Our target is a PUB domain-containing protein from Emiliania huxleyi.

The target sequence, possibly just one domain: MTEALRSHVRALRAESGEKFDAALDTCKTLLQNVLEQPDEAKFRTIRLGNAAFHQRLGQFPSGIALLRSLGFEDANAADGSPGGDGLPAYLALPASS

The starting nanobody, numbered sequentially along the chain: QVQLVESGGGLVQPGGSLRLSCAASGFTISKYDMYWVRQAPGKGPEWLSHMFSKDGSTKYTDSVKGRFTISRDNAKNTLYLQMNSLKPDDTAVYYCVASNIYDDERDYWGQGTQVTVSS

Backbone model:
């Protein structure tokens, strides 16, 4: 797990270039919000089609891999629809800690 | 009702300038990541400029860096794109986009404004 996390961070740096600091800060903020407010459902759900998420982090395959390494799981829309381009509609962090 | 309305597009000669406006209602623009996106005929959308909600810092794609400037006027709840040294390749429909990373329903798009750069 720890080595996989480091590997994803190295790949993110290579993929993101000058956007790396913003991408990493986005990961940090997403985690901090969950840790500070663990019962707040909105912090445990990421819509992959969200433009702010995509532009900051989600456009990078290693950004998605990083979130999966941290426990986020694929989820579809309420009607069962997946996201586009082979991606799920959402990433969701299960309530079990 | 969330609404974004772009204006300021038009026909301009190469080397000219235009200033686009995006008037927002139904939300406070300083709480959203704000973008300018353009779509030229036969091409996919190009995300040109990003103003981060957190600190108001700005980023640009290489094709417009140094020529275009994103800014906002919080009192008027309006986003701007100053476009200088325009080229024929800048011809496109320009959209204003608002996104909050925790909005699980949608991003908000304006109707677009046409910019045509032609001699």
């Amino acid at each position: 797990m720890t080595e996989a996390l480091r590997s994803h961070v190295r790949a993110l740096r290579a993929e993101s270039g000058e956007k790396f600091d913003a991408a990493l800060d986005t990961c940090k903020t997403l985690l901090q919000n969950v840790l500070e407010q663990p019962d707040e459902a909105k912090f445990r759900t990421i819509r992959l089609g969200n433009a702010a998420f995509h532009q900051r982090l989600g456009q990078f395959p290693s950004g998605i891999a990083l979130l999966r390494s941290l426990g986020f799981e694929d989820a579809n829309a309420a009607d069962g629809s997946p996201g586009g381009d082979g991606l799920p509609a959402y990433l969701a962090l299960p309530a079990s800690s | 009702q969330v609404q974004l309305v772009e204006s300021g597009g038009g026909l301009v000669q190469p080397g000219g300038s235009l200033r686009l406006s995006c008037a927002a209602s139904g939300f406070t623009i300083s709480k959203y990541d704000m973008y300018w996106v353009r779509q030229a005929p036969g091409k996919g959308p190009e995300w040109l400029s990003h103003m981060f909600s957190k600190d108001g810092s700005t980023k640009y794609t290489d094709s417009v860096k140094g020529r275009f400037t994103i800014s906002r006027d919080n009192a008027k709840n309006t986003l701007y794109l100053q476009m200088n040294s325009l080229k024929p390749d800048d011809t496109a429909v320009y959209y204003c986009v608002a996104s909050n990373i925790y909005d699980d329903e949608r991003d908000y798009w304006g109707q677009g404004t046409q910019v045509t750069v032609s001699s």

Every structure and effect on binding here is a computed prediction, presumably reasonable but never measured.

We begin with Y35L+D107K, predicted to make the nanobody a far poorer binder than the starting design, our baseline. Tyr35 in CDR1 rests against the target's Ala51 and Gln55, while Asp107 in CDR3 forms a salt bridge with its Arg47. The variant has no reliable pose. Lysine would put a positive charge beside that arginine, but we cannot separate this from losing the tyrosine ring.

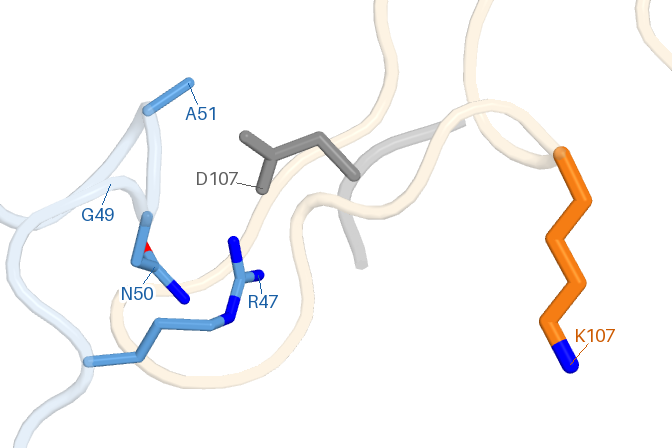
D107K, with the variant laid onto the earlier pose, shows the old side chain in gray, the new in orange, and target Arg47, Gly49, Asn50 and Ala51 in blue. In every panel, a dashed line is a polar contact in that particular model; some don't hold up in repeat predictions, and the text doesn't count them.

Against the target, T28S+D104L is expected to perform better than the baseline. Position 28 in CDR1 makes no lasting contact with either side chain. In CDR3, Asp104 only grazes the target's Arg47, whereas leucine packs against the target's Ile46 and Asn50 and makes backbone hydrogen bonds to Arg47 and Asn50. A nonpolar group settling beside the target's strand is the likelier explanation, though this step cannot prove it. We carry both mutations forward.

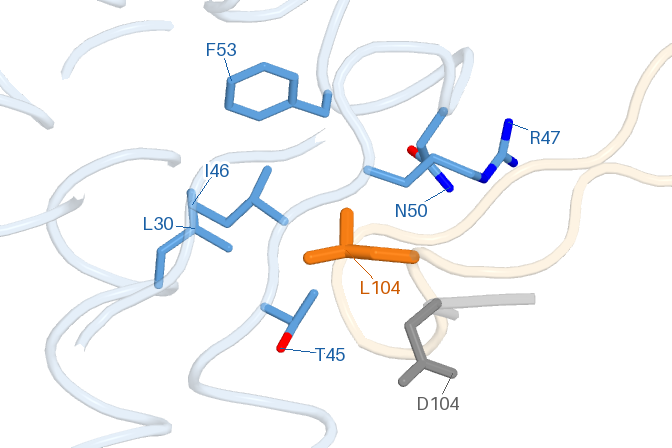
D104L near target Ile46, Arg47 and Asn50, with the old binder laid onto the new pose.

The S99I variant is modelled to engage the target far less strongly than this new baseline. Ser99 in CDR3 nestles against the target's Ala51 and Ala52, hydrogen bonding to their backbone and to Asn50. With isoleucine, no dependable pose emerges. Presumably a branched, greasy side chain is too large here, and it has no hydroxyl to offer.

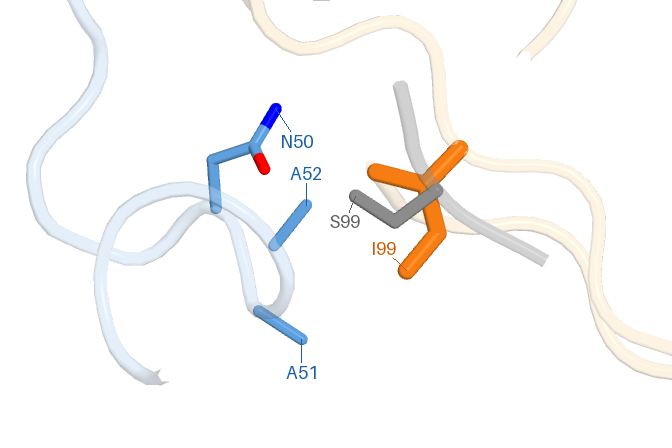
S99I beside target Asn50, Ala51 and Ala52.

Next comes F52P+D107N, and the prediction is much worse binding. Phe52 in CDR2 lies against the target's Ala22 and Arg56; proline scarcely reaches the arginine. Asn107 still packs on the target's Asn50 and Ala51, but being neutral, it gives up the salt bridge to Arg47. Either loss could matter.

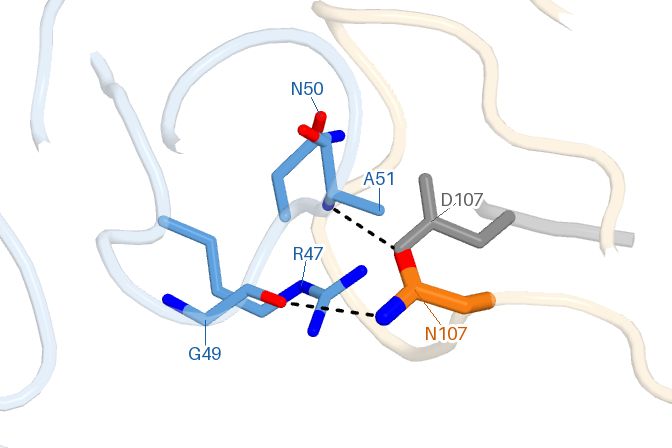
D107N with target Arg47, Gly49, Asn50 and Ala51.

Relative to the baseline, D103E is predicted to make a better binder. Asp103 in CDR3 hardly meets the target's Asn50, while Glu103 makes backbone hydrogen bonds to Arg47 and Asn50. The binder's Asn100 and Ile101 regain backbone bonds to Asn50, and its Lys54 pairs again with the target's Asp25, although Ile101 loses some packing. Notice that the charge is unchanged, so the benefit may come from how the loop sits. Glu103 joins the baseline, where Leu104 now lies against the target's Thr45 and Tyr90.

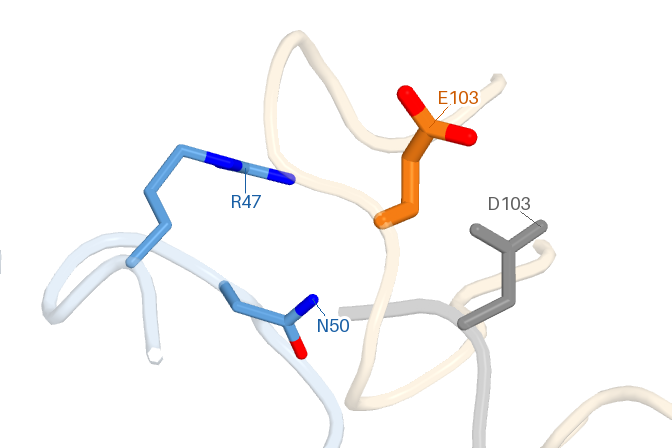
D103E beside target Arg47 and Asn50.

In the next step, L104W is computed to perform far worse than the baseline. Tryptophan keeps the backbone bond to the target's Arg47, but loses leucine's packing on Thr45 and Tyr90 and its backbone bond to Tyr90. The binder's Glu103 and Arg106 lose backbone bonds too. The large ring probably cannot fit without disturbing the loop.

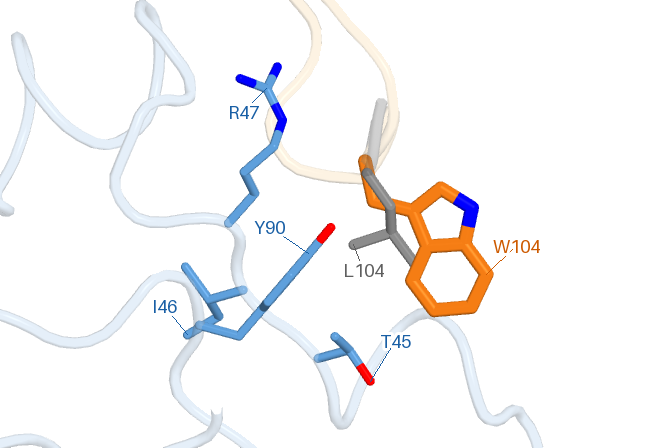
L104W with target Thr45, Ile46, Arg47 and Tyr90.

The L104D variant is expected to engage the target much less strongly than the baseline. Restoring the original aspartate again removes the contacts with the target's Thr45 and Tyr90, along with backbone bonds from the binder's Glu103 and Arg106. Because Ser28 stays in place, this isolates the value of leucine. The site seems to want a nonpolar side chain of moderate size.

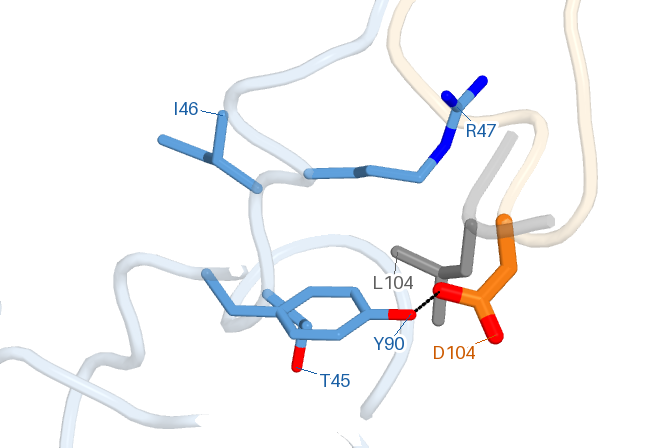
L104D with target Thr45, Ile46, Arg47 and Tyr90.

For D33R, the prediction is far weaker binding. Asp33 in CDR1 touches the target's Ala52 and forms a salt bridge with Arg56. Arginine finds no stable contact, and the nanobody adopts a different pose. Turning an attractive charge pair into a repulsive one is the natural explanation.

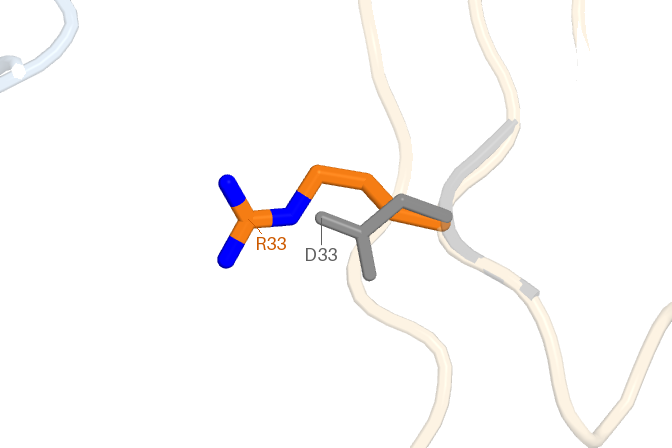
D33R, with the old binder laid onto the new pose and no target residue near enough to draw.

Compared with the baseline, S99Q makes a far poorer binder in the prediction. The pose changes, serine's contacts with the target's Asn50, Ala51 and Ala52 vanish, and glutamine merely brushes Arg47. Glutamine can hydrogen bond, so polarity alone appears insufficient; as with isoleucine, size is the likely problem.

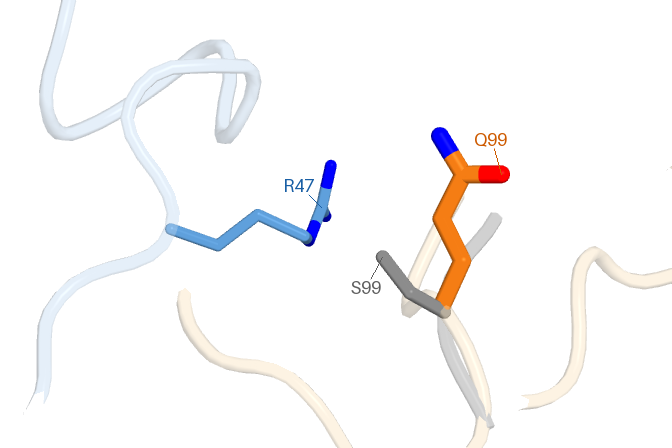
S99Q near target Arg47, with the old binder laid onto the new pose.

Against the target, F52L is modelled to perform worse than the baseline. Leucine loses the packing on the target's Ala22 and only skims Arg56, and the framework's Lys65 loses its salt bridge to the target's Glu18. Leucine is still hydrophobic, so the ring's reach and flat face, well suited to lying against arginine, may be what count.

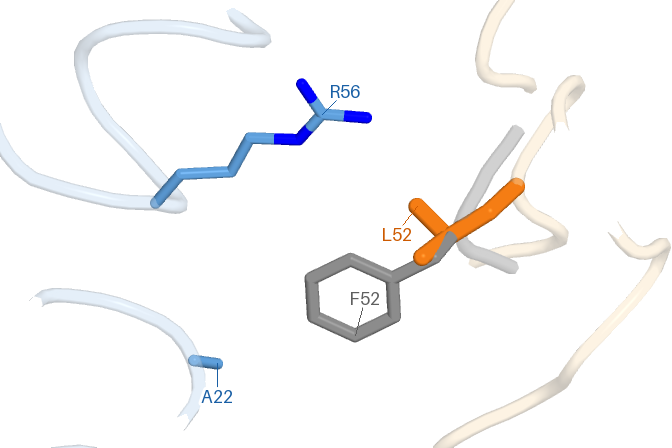
F52L beside target Ala22 and Arg56.

The D107E variant is predicted to engage the target far less strongly than the baseline. Glutamate preserves the salt bridge to the target's Arg47, but loses the packing on Asn50 and the hydrogen bond to the Ala51 backbone. Backbone bonds from the binder's Ile101, Glu103 and Leu104 also go. The same extra methylene that helped at position 103 apparently upsets the geometry here.

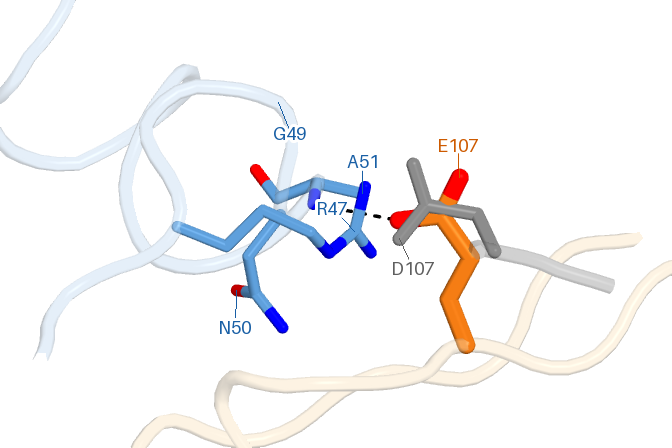
D107E with target Arg47, Gly49, Asn50 and Ala51.

With S99Y+R106D, we expect much worse binding. No trustworthy pose remains to show serine's hydrogen bonds or the backbone bond from Arg106 in CDR3 to the target's Arg47. Tyrosine fits the pattern of oversized replacements at position 99, so we learn little about the charge reversal at 106.

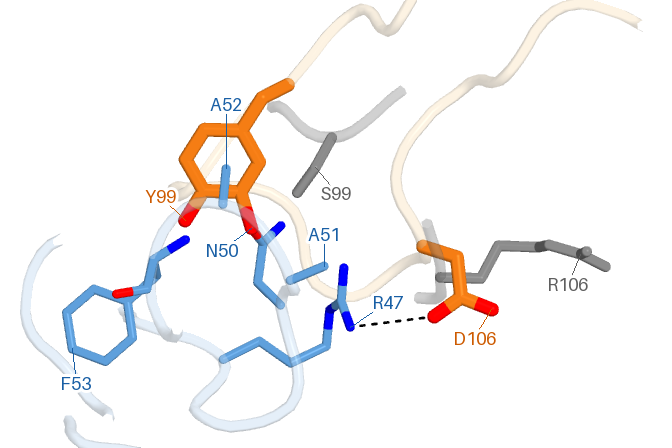
S99Y+R106D with target Arg47, Asn50, Ala51, Ala52 and Phe53.

Relative to the baseline, F52L+E105L gives a poorer predicted binder. Glu105 in CDR3 only just reaches the target's Arg47; leucine makes a backbone bond there and packs on Thr45 and Tyr90. Meanwhile, Leu52 has no lasting target contact. F52L alone also falls behind, and the new packing does not rescue it.

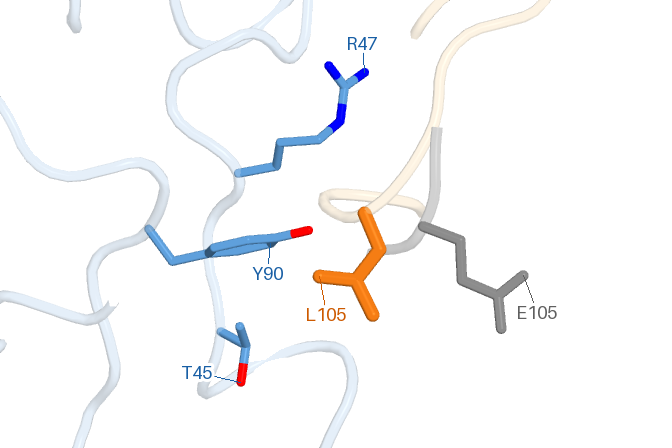
E105L near target Thr45, Arg47 and Tyr90, with the old binder laid onto the new pose.

F52I is computed to perform worse against the target than the baseline. Like leucine, isoleucine lets go of the target's Ala22 and scarcely meets Arg56, and the binder's Lys65 again parts from the target's Glu18. Moving the branch point does not seem to replace an aromatic ring.

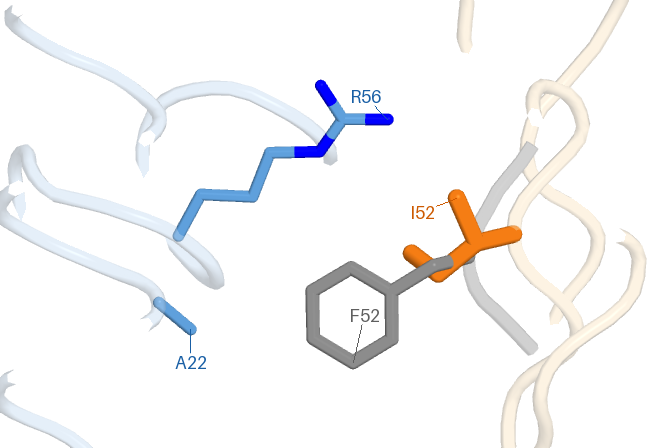
F52I beside target Ala22 and Arg56.

The E103G+L104D variant is expected to engage the target far more weakly than the baseline. These residues normally make backbone bonds to the target's Arg47, Asn50 and Tyr90, and the variant has no convincing pose. Glycine may loosen the loop, but L104D is already very costly by itself.

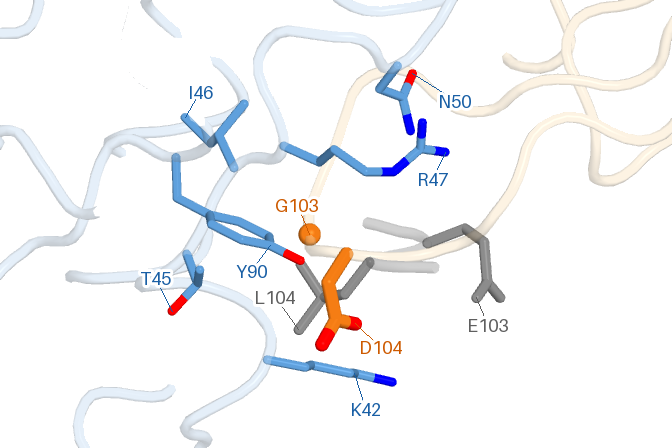
E103G+L104D near target Thr45, Arg47, Asn50 and Tyr90, with the variant laid onto the earlier pose.

For D33E+D107N, the prediction is again much worse binding. Both aspartates form salt bridges, position 33 with the target's Arg56 and position 107 with its Arg47. Lengthening one and neutralizing the other leaves no reliable pose, and we cannot apportion the blame.

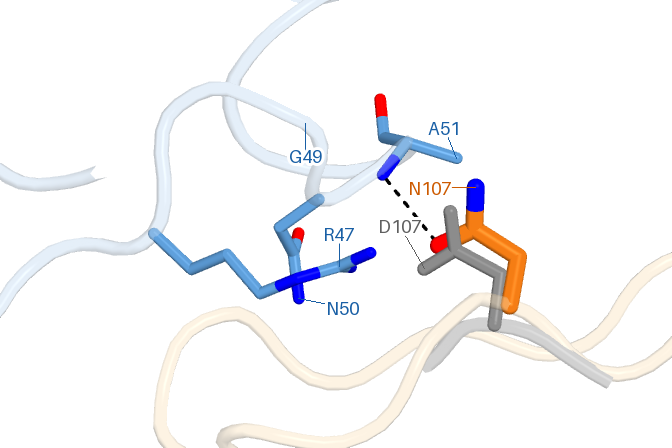
D107N with target Arg47, Gly49, Asn50 and Ala51.

Beside the baseline, S53Y+E103T is modelled as a far poorer binder. Position 53 in CDR2 just grazes the target's Arg56 either way, and Thr103 keeps the backbone bonds to Arg47 and Asn50. The mutated residues' own contacts therefore do not explain the drop. Elsewhere, the binder's Lys54 loses its salt bridge to the target's Asp25, and CDR3's backbone bonds rearrange.

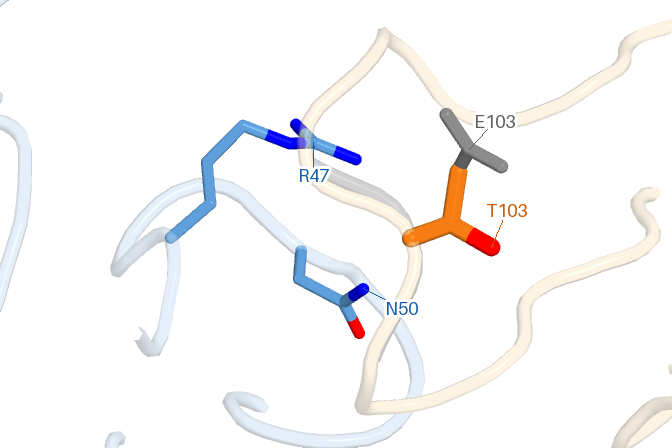
E103T beside target Arg47 and Asn50.

Against the target, Y35E+I101V is predicted to perform far worse than the baseline. Glutamate puts a charge where tyrosine covers the target's Ala51 and Gln55, and valine shortens the CDR3 side chain that rests on the target's Phe53. The pose becomes uncertain. Both mutations could remove useful packing, and neither is tested alone.

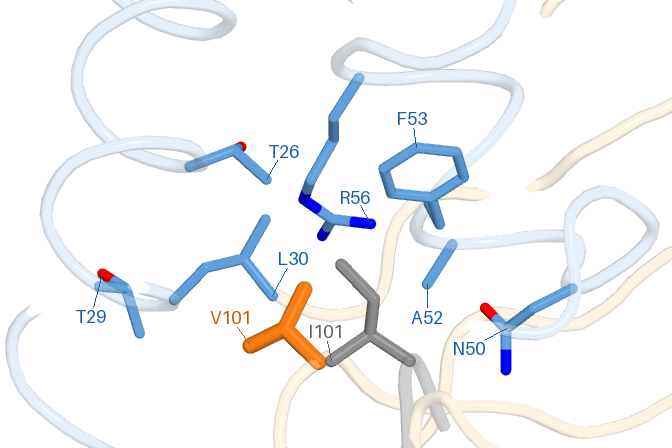
I101V amid target Thr26, Thr29, Leu30, Asn50, Ala52 and Phe53.

The F52L+S99N variant is expected to engage the target far less strongly than the baseline. Leu52 again hardly reaches the target's Arg56. Asn99 keeps a hydrogen bond to the target's Asn50, but loses those to the Ala51 and Ala52 backbone, and the binder's Tyr35 loses its packing. The drop exceeds that of F52L alone, suggesting that even asparagine is too large at position 99.

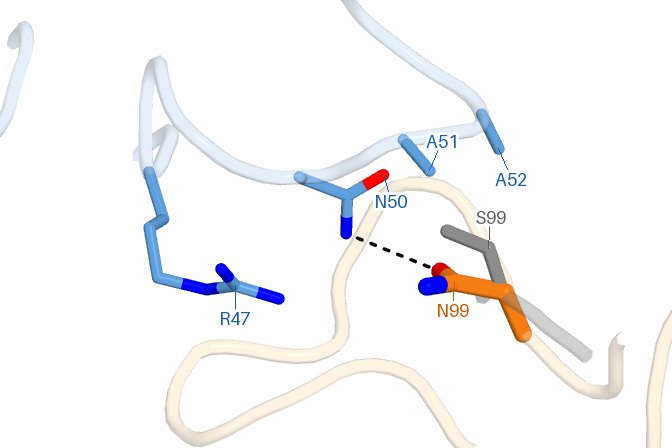
S99N with target Arg47, Asn50, Ala51 and Ala52.

The best design overall carries T28S+D103E+L104 in place of the original Thr28, Asp103 and Asp104, that is, T28S+D103E+D104L. It has a confidently modelled interface and is predicted to bind far better than the starting nanobody.

Its sequence is: QVQLVESGGGLVQPGGSLRLSCAASGFSISKYDMYWVRQAPGKGPEWLSHMFSKDGSTKYTDSVKGRFTISRDNAKNTLYLQMNSLKPDDTAVYYCVASNIYELERDYWGQGTQVTVSS

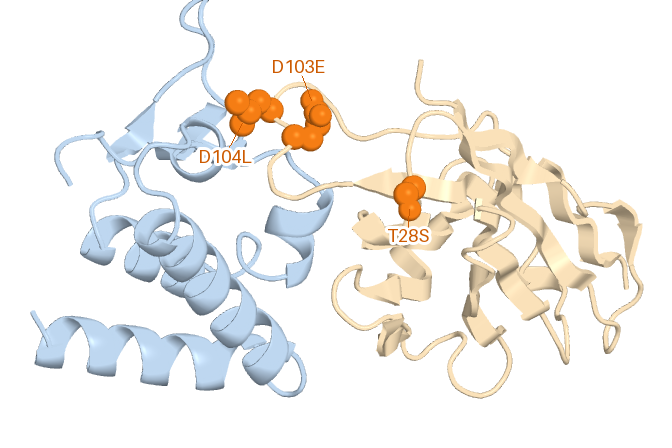
The whole final complex, with the target pale blue, the binder pale orange, and side chains that differ from the start as orange spheres.

So what does this target want? The predictions favor a CDR3 whose backbone hydrogen bonds to the target's Arg47 and Asn50, supported by glutamate at position 103 and a medium-sized nonpolar leucine at 104 against the target's Thr45 and Tyr90. They favor a small serine at 99 beside the target's Ala51 and Ala52, aspartates at 33 and 107 facing its Arg56 and Arg47, and aromatic phenylalanine at 52 against its Ala22 and Arg56. The binder's Tyr35, Trp47, Ile101 and Tyr102 supply further packing, though none is tested individually.

The predictions argue against enlarging position 99, replacing the ring at 52, putting tryptophan or aspartate at 104, or reversing the charge at 33. At 107, even a longer acid is disfavored: the fit appears to depend on length as well as charge.